Researcher: The target is large ribosomal subunit protein bL27: MAHKKGQGSVKNGRDSKPKRRGVKIYGGQAVKQSGIIVVQCGTKYAPGRFVRRASNDFLYATTAGKVYFDQGGKRVNVTPDDATVTTV

The starting nanobody, numbered sequentially along its chain, is: QVQLQESGGGLVQAGGSLRLSCAASGQTFSISYMGWFRQAPGKEREFVALIRLRSGKTYYADSVQGRFTISRDNAETTVYLQMNSLKPEDTAVYYCAAYEADASGIIIDRQYWGQGTQVTVSS

This is the structural model for those sequences.
């Protein structure tokens, strides 16, 4: 009598469908210079490239561009619209 | 969709006071936050104050804490910045900003900006 193994490997293969995961939430959003990106209580998100912390409660862009997240979604960054922009 | 109009800027002596106003018009029902940024010549634009319109919760830069007060009218379409104990380093163009929040209420979805009003503090 053989062990009844679950056929979970089939379900696992389908679980990689990415359509609903992640990208629509925060990536690619346009911001203007000094645009606020996140309002939070405390330091839940960290400032990254072209982002500054105005207080413990929120982050804003230092230049116009597109928002992206890294470090598992915990760091907020901006890709500048103008490629000549450097860290201010 | 949303237009912002600042007023109330001008020339004032150090130690003096000034009150800025920002009126929002258009599709204002979706605005969650309003506030002020400022930019001095040769410097980057910096945060000054923010208010969450529905709750009245306020946020201030450390450099203005205790001297400036942001408030809103009852219709939640106009915000004010009362600036007391003004210093020459407060000289800047002051910009009104308004923000829509996403469905979670944390991530800002859209932003709007006024054209700015000059504040000059002479010593």
């Amino acid at each position: 009598m053989a062990h009844k193994k679950g056929q979970g490997s089939v379900k696992n293969g389908r679980d990689s469908k990415p359509k609903r995961r992640g990208v629509k939430i925060y990536g690619g959003q346009a911001v203007k210079q000094s645009g606020i990106i996140v309002v939070q209580c405390g330091t839940k998100y960290a400032p990254g490239r072209f982002v500054r912390r105005a207080s413990n409660d929120f982050l804003y862009a230092t230049t116009a561009g597109k928002v992206y997240f890294d470090q598992g979604g915990k760091r907020v960054n901006v890709t500048p619209d103008d490629a000549t922009v450097t860290t201010v | 969709q949303v237009q912002l109009q600042e007023s109330g800027g001008g020339l004032v002596q150090a130690g003096g006071s000034l009150r800025l106003s920002c009126a929002a018009s258009g599709q204002t029902f979706s605005i969650s936050y309003m506030g002020w940024f400022r930019q001095a010549p040769g410097k980057e634009r910096e945060f000054v104050a923010l208010i969450r319109l529905r709750s009245g919760k306020t946020y201030y830069a450390d450099s203005v804490q205790g001297r400036f007060t942001i408030s809103r009218d009852n219709a939640e379409t106009t915000v004010y910045l009362q600036m007391n104990s003004l210093k020459p380093e407060d000289t800047a163009v002051y910009y009104c900003a308004a923000y829509e929040a996403d469905a979670s209420g944390i991530i800002i979805d859209r932003q709007y900006w006024g054209q700015g009003t000059q504040v000059t503090v002479s010593s």

Modeller: Every structure and binding effect here is a prediction, not a measurement.

Researcher: What would you expect Y99L, in the binder's CDR3, to do to binding strength?

Modeller: Probably weaken it, so the starting design remains the baseline. Y99 rests against target G35 and I36, and leucine may cover that patch less well than a ring. The variant cannot be placed reliably, so its contacts are unknown.

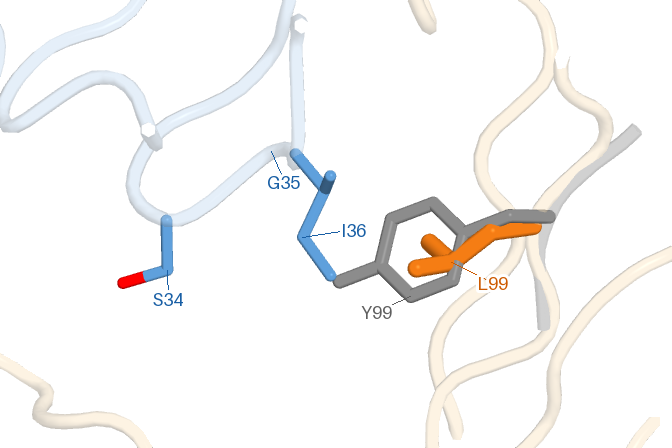
Y99L laid onto the earlier pose, with the old side chain gray, the new one orange, and target S34, G35 and I36 blue. The close-ups each come from a single predicted structure, whose polar contacts are dashed; the text counts only contacts that most of the models share.

Researcher: How does a variant with I106P and D109L, both in CDR3, compare with the baseline?

Modeller: It is predicted to bind more tightly, and both swaps carry forward. P106 keeps the backbone hydrogen bond with target V39, while L109 loses aspartate's hydrogen bond to target Q29 and only grazes it. Binder I107 gains contact with target Y45, and binder Q111 with target V31. This variant cannot separate the two swaps' effects.

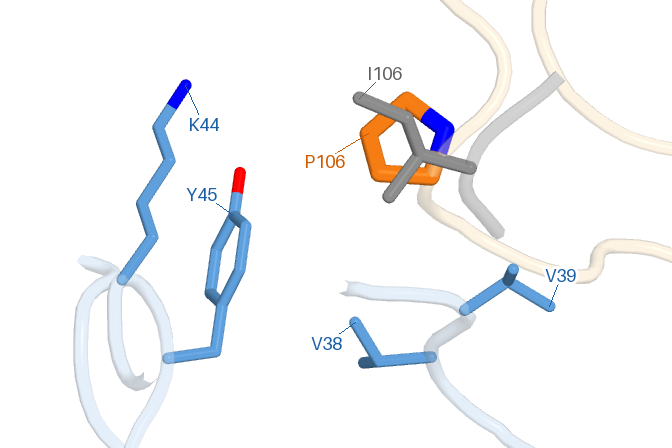
I106P beside target V38, V39, K44 and Y45.

Researcher: Rate Y99F as positive, negative or null for affinity.

Modeller: Strongly positive in the prediction, making this the new baseline. Both rings touch target I36, so shedding the hydroxyl may suit that nonpolar neighbor. Binder framework residue R45 also gains hydrogen bonds to target Q33 while losing one to S34.

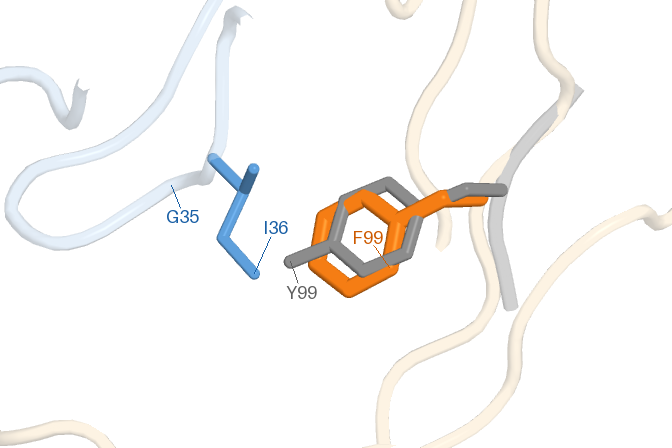
Y99F beside target G35 and I36.

Researcher: What should L50Q in CDR2, together with I107V, do to binding?

Modeller: I expect them to weaken it greatly. No reliable pose emerges. In the baseline, L50 meets target I36 and F58, and I107 sits among target Y26, V38, Y45 and F69. Adding polarity at the first patch or shortening the side chain at the second could each be costly.

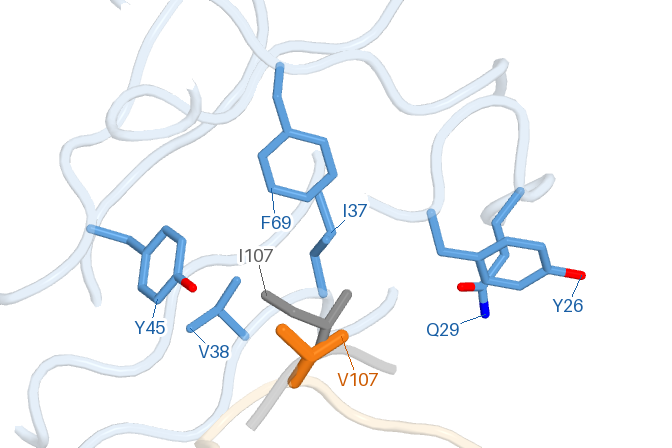
I107V among target Y26, Q29, I37, V38, Y45 and F69.

Researcher: Describe how the CDR3 variant Q111M binds compared with the baseline.

Modeller: Far more weakly, by prediction. Q111 touches target V31 and hydrogen-bonds to the backbone of target K32. Methionine lacks the amide for that bond, a plausible cause, though the variant's placement is too uncertain to tell.

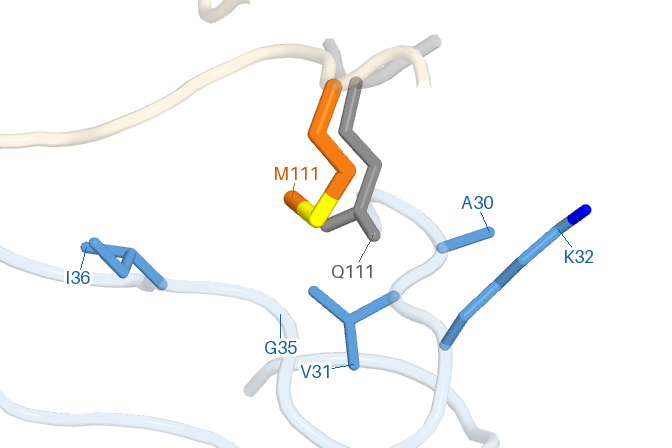
Q111M near target A30, V31, K32, G35 and I36.

Researcher: How would you rate Y33V, in CDR1, for affinity?

Modeller: Strongly negative, as modelled. Y33 lies against target V39, which the shorter valine scarcely reaches, so reach seems to matter. Binder R45 also has its hydrogen bonds rearranged.

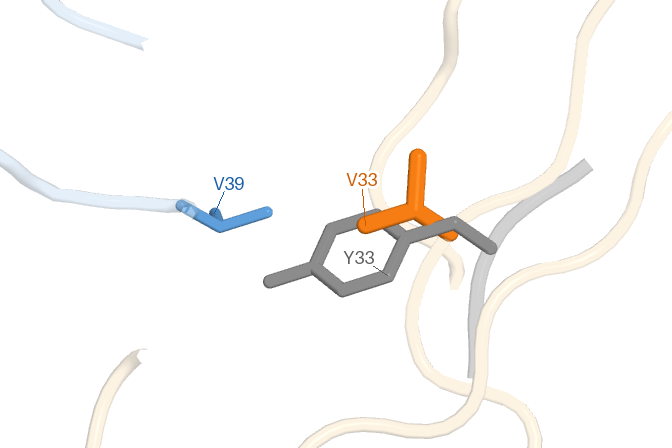
Y33V beside target V39.

Researcher: What would you expect from Q111S, if anything?

Modeller: Weaker predicted binding. Serine is polar but apparently too short: the contact with target V31 and the bond to target K32 both go, and nothing lasting replaces them at this position.

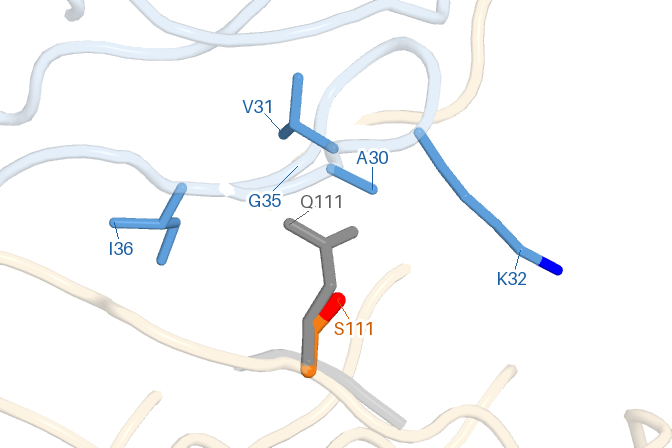
Q111S near target A30, V31, K32, G35 and I36.

Researcher: How does P106R with L109K compare with the baseline?

Modeller: It is predicted to bind about equally, so the baseline stays. R106 keeps the backbone bond with target V39 and trades contacts with target V38 and Y45 for K44. K109, like leucine, only brushes target Q29. Binder D102 loses its salt bridge to target K24 without evident net cost.

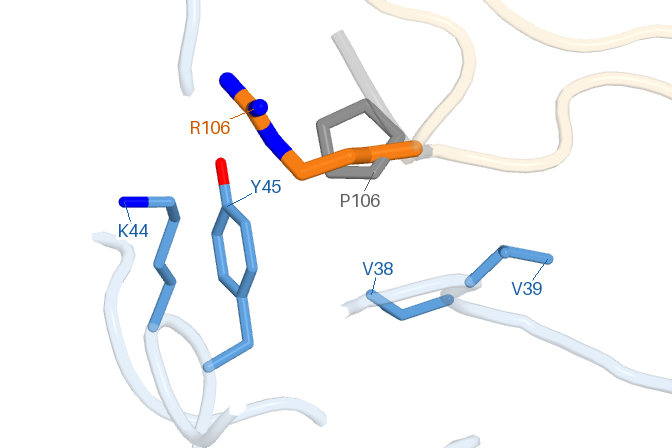
P106R beside target V38, V39, K44 and Y45.

Researcher: Rate L50M with L109Q for affinity.

Modeller: The computed effect is strongly negative. M50 keeps target F58 but loses I36, while Q109 only skims target Y26 and Q29. Branched leucine may fit better at binder position 50, but either swap could contribute.

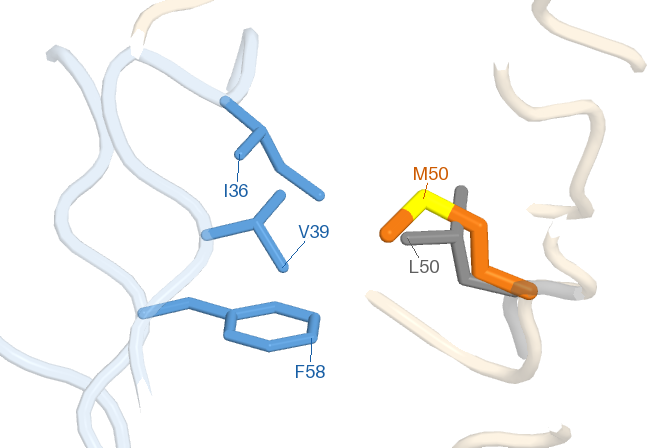
L50M beside target I36, V39 and F58.

Researcher: What would F99Y with I108Q, both in CDR3, do to binding strength?

Modeller: Weaken it sharply, the prediction says, leaving no dependable pose. I108 nestles against target I36, I37 and V39, with backbone hydrogen bonds to target Q29 and I37. Glutamine probably suits that greasy surface poorly, but the variant also undoes the favorable Y99F.

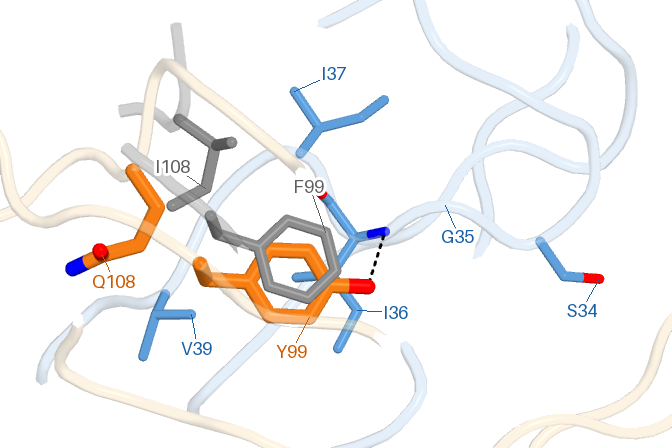
I108Q and F99Y beside target S34, G35, I36, I37 and V39.

Researcher: Describe how Y33A with the CDR3 swap S104R compares with the baseline.

Modeller: Its modelled binding is far weaker. Alanine loses the contact with target V39, and arginine loses serine's hydrogen bond to target K24. The first loss echoes Y33V, and arginine's charge might repel the lysine, but their shares are unresolved.

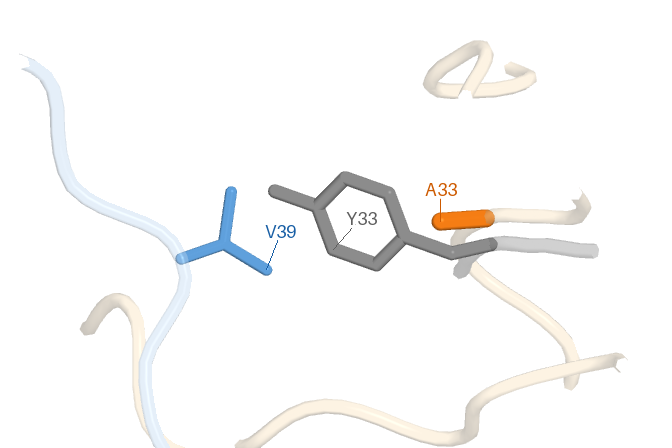
Y33A beside target V39.

Researcher: Is D102I, in CDR3, positive, negative or null for affinity?

Modeller: Strongly negative, by prediction. D102 makes a salt bridge with target K24 and a hydrogen bond to target Y26, whereas isoleucine merely touches Y26. Binder F37 and R45 also lose contacts with target S34 and Q33, respectively. The salt bridge disappears harmlessly in the P106R and L109K variant, so it is unlikely to be the whole explanation.

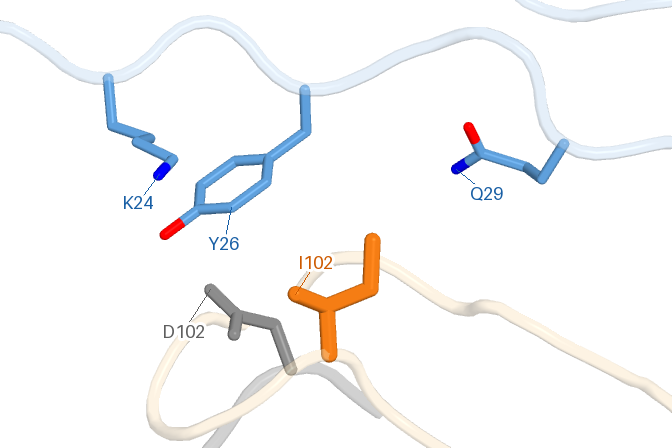
D102I beside target K24, Y26 and Q29.

Researcher: What do you expect L109Q to do alone?

Modeller: I expect it to weaken binding. Both side chains only graze the target around Q29, so local contacts explain little, though binder P106 loses target Y45 and binder R45 loses a bond to target Q33. The drop is smaller than with L50M included, suggesting that methionine carries its own cost.

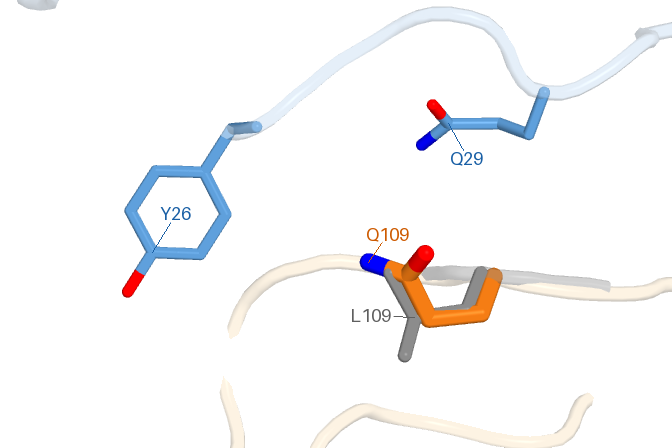
L109Q beside target Y26 and Q29.

Researcher: How does D102F bind relative to the baseline?

Modeller: Much more weakly, as computed. Like isoleucine, phenylalanine touches target Y26 but gives up both polar interactions, and the same framework contacts go. A small polar residue may help seat this loop in a way these hydrophobic ones cannot.

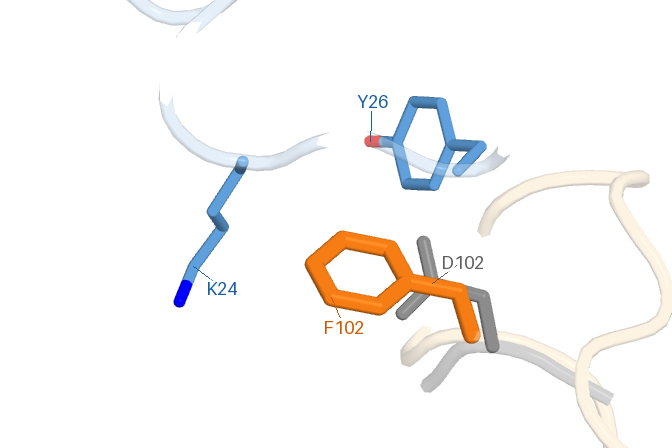
D102F beside target K24 and Y26.

Researcher: Rate I107L for affinity.

Modeller: Strongly negative in the prediction. Leucine retains target Y26, Y45 and F69 but loses V38. That is little visible change for so large an effect; perhaps isoleucine's branching next to the backbone better fits the pocket or steadies the extended chain.

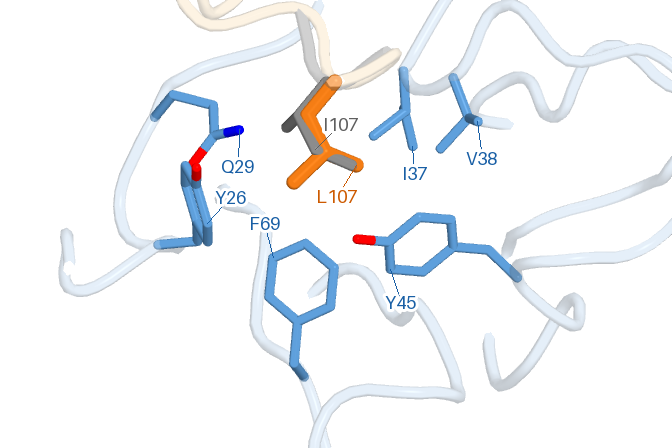
I107L among target Y26, Q29, I37, V38, Y45 and F69.

Researcher: What should L50F with S104E do to binding?

Modeller: They are expected to weaken it greatly. F50 adds target V39 to its contacts with I36 and F58, while E104 loses the hydrogen bond to target K24. Binder F37 and R45 lose contacts too. The larger ring may crowd the interface, but its effect is not isolated.

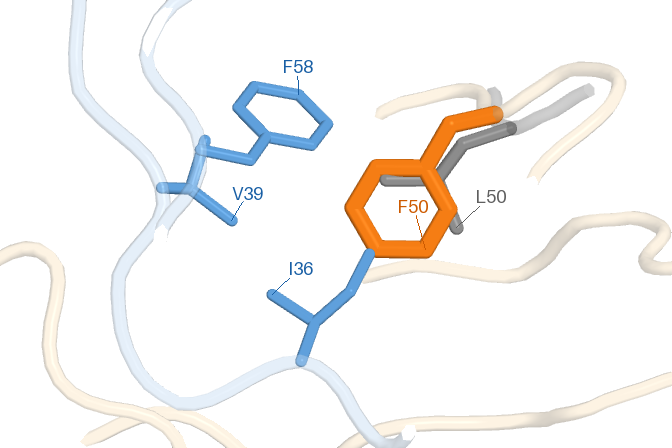
L50F beside target I36, V39 and F58.

Researcher: Describe how P106I compares with the baseline.

Modeller: It is predicted to bind more tightly and becomes the baseline. The restored isoleucine keeps the backbone bond with target V39 and contact with target Y45, while contact with V38 and binder D102's salt bridge go. Those contacts do not explain the gain, though isoleucine may suit strand-like pairing better than proline. This suggests that D109L drives the earlier paired improvement.

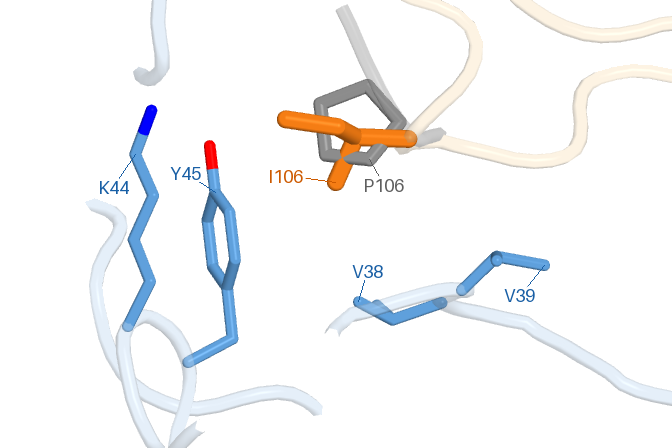
P106I, with the old binder laid onto the new pose, beside target V38, V39, K44 and Y45.

Researcher: Which design is best overall?

Modeller: This latest baseline, which differs from the start by Y99F and D109L. It has a confidently modelled interface and far better predicted binding. Its sequence is: QVQLQESGGGLVQAGGSLRLSCAASGQTFSISYMGWFRQAPGKEREFVALIRLRSGKTYYADSVQGRFTISRDNAETTVYLQMNSLKPEDTAVYYCAAFEADASGIIILRQYWGQGTQVTVSS

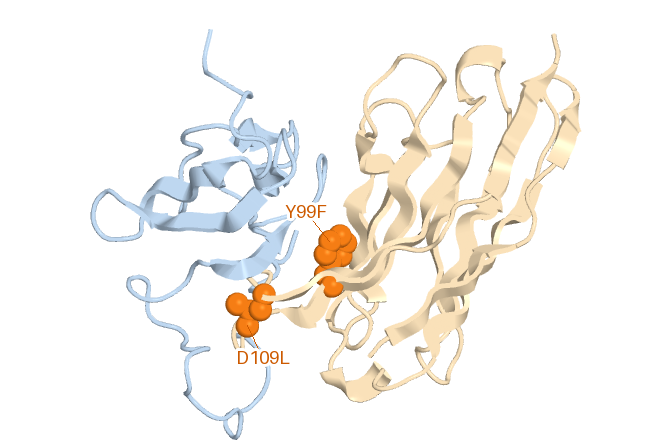
The final complex, with the target pale blue, the binder pale orange, and the side chains changed by Y99F and D109L as orange spheres.

Researcher: What does this target want from a binder?

Modeller: The predictions favor closely fitted nonpolar side chains around target I36, supplied by binder F37, F47, L50, F99 and I108, with phenylalanine preferred to tyrosine or leucine at 99. Binder I106 and I108 pair their backbones with target V39 and I37, while I107 fits among the target's aromatic Y26, Y45 and F69. Around that core, they favor a binder with a large ring at 33, leucine at 109, aspartate at 102, and glutamine at 111 to reach the backbone of target K32.

They disfavor shrinking binder Y33, removing the amide of Q111, or making D102 hydrophobic. Even conservative swaps at binder positions 50 and 107 deserve caution, since shape appears to matter there as well as hydrophobicity.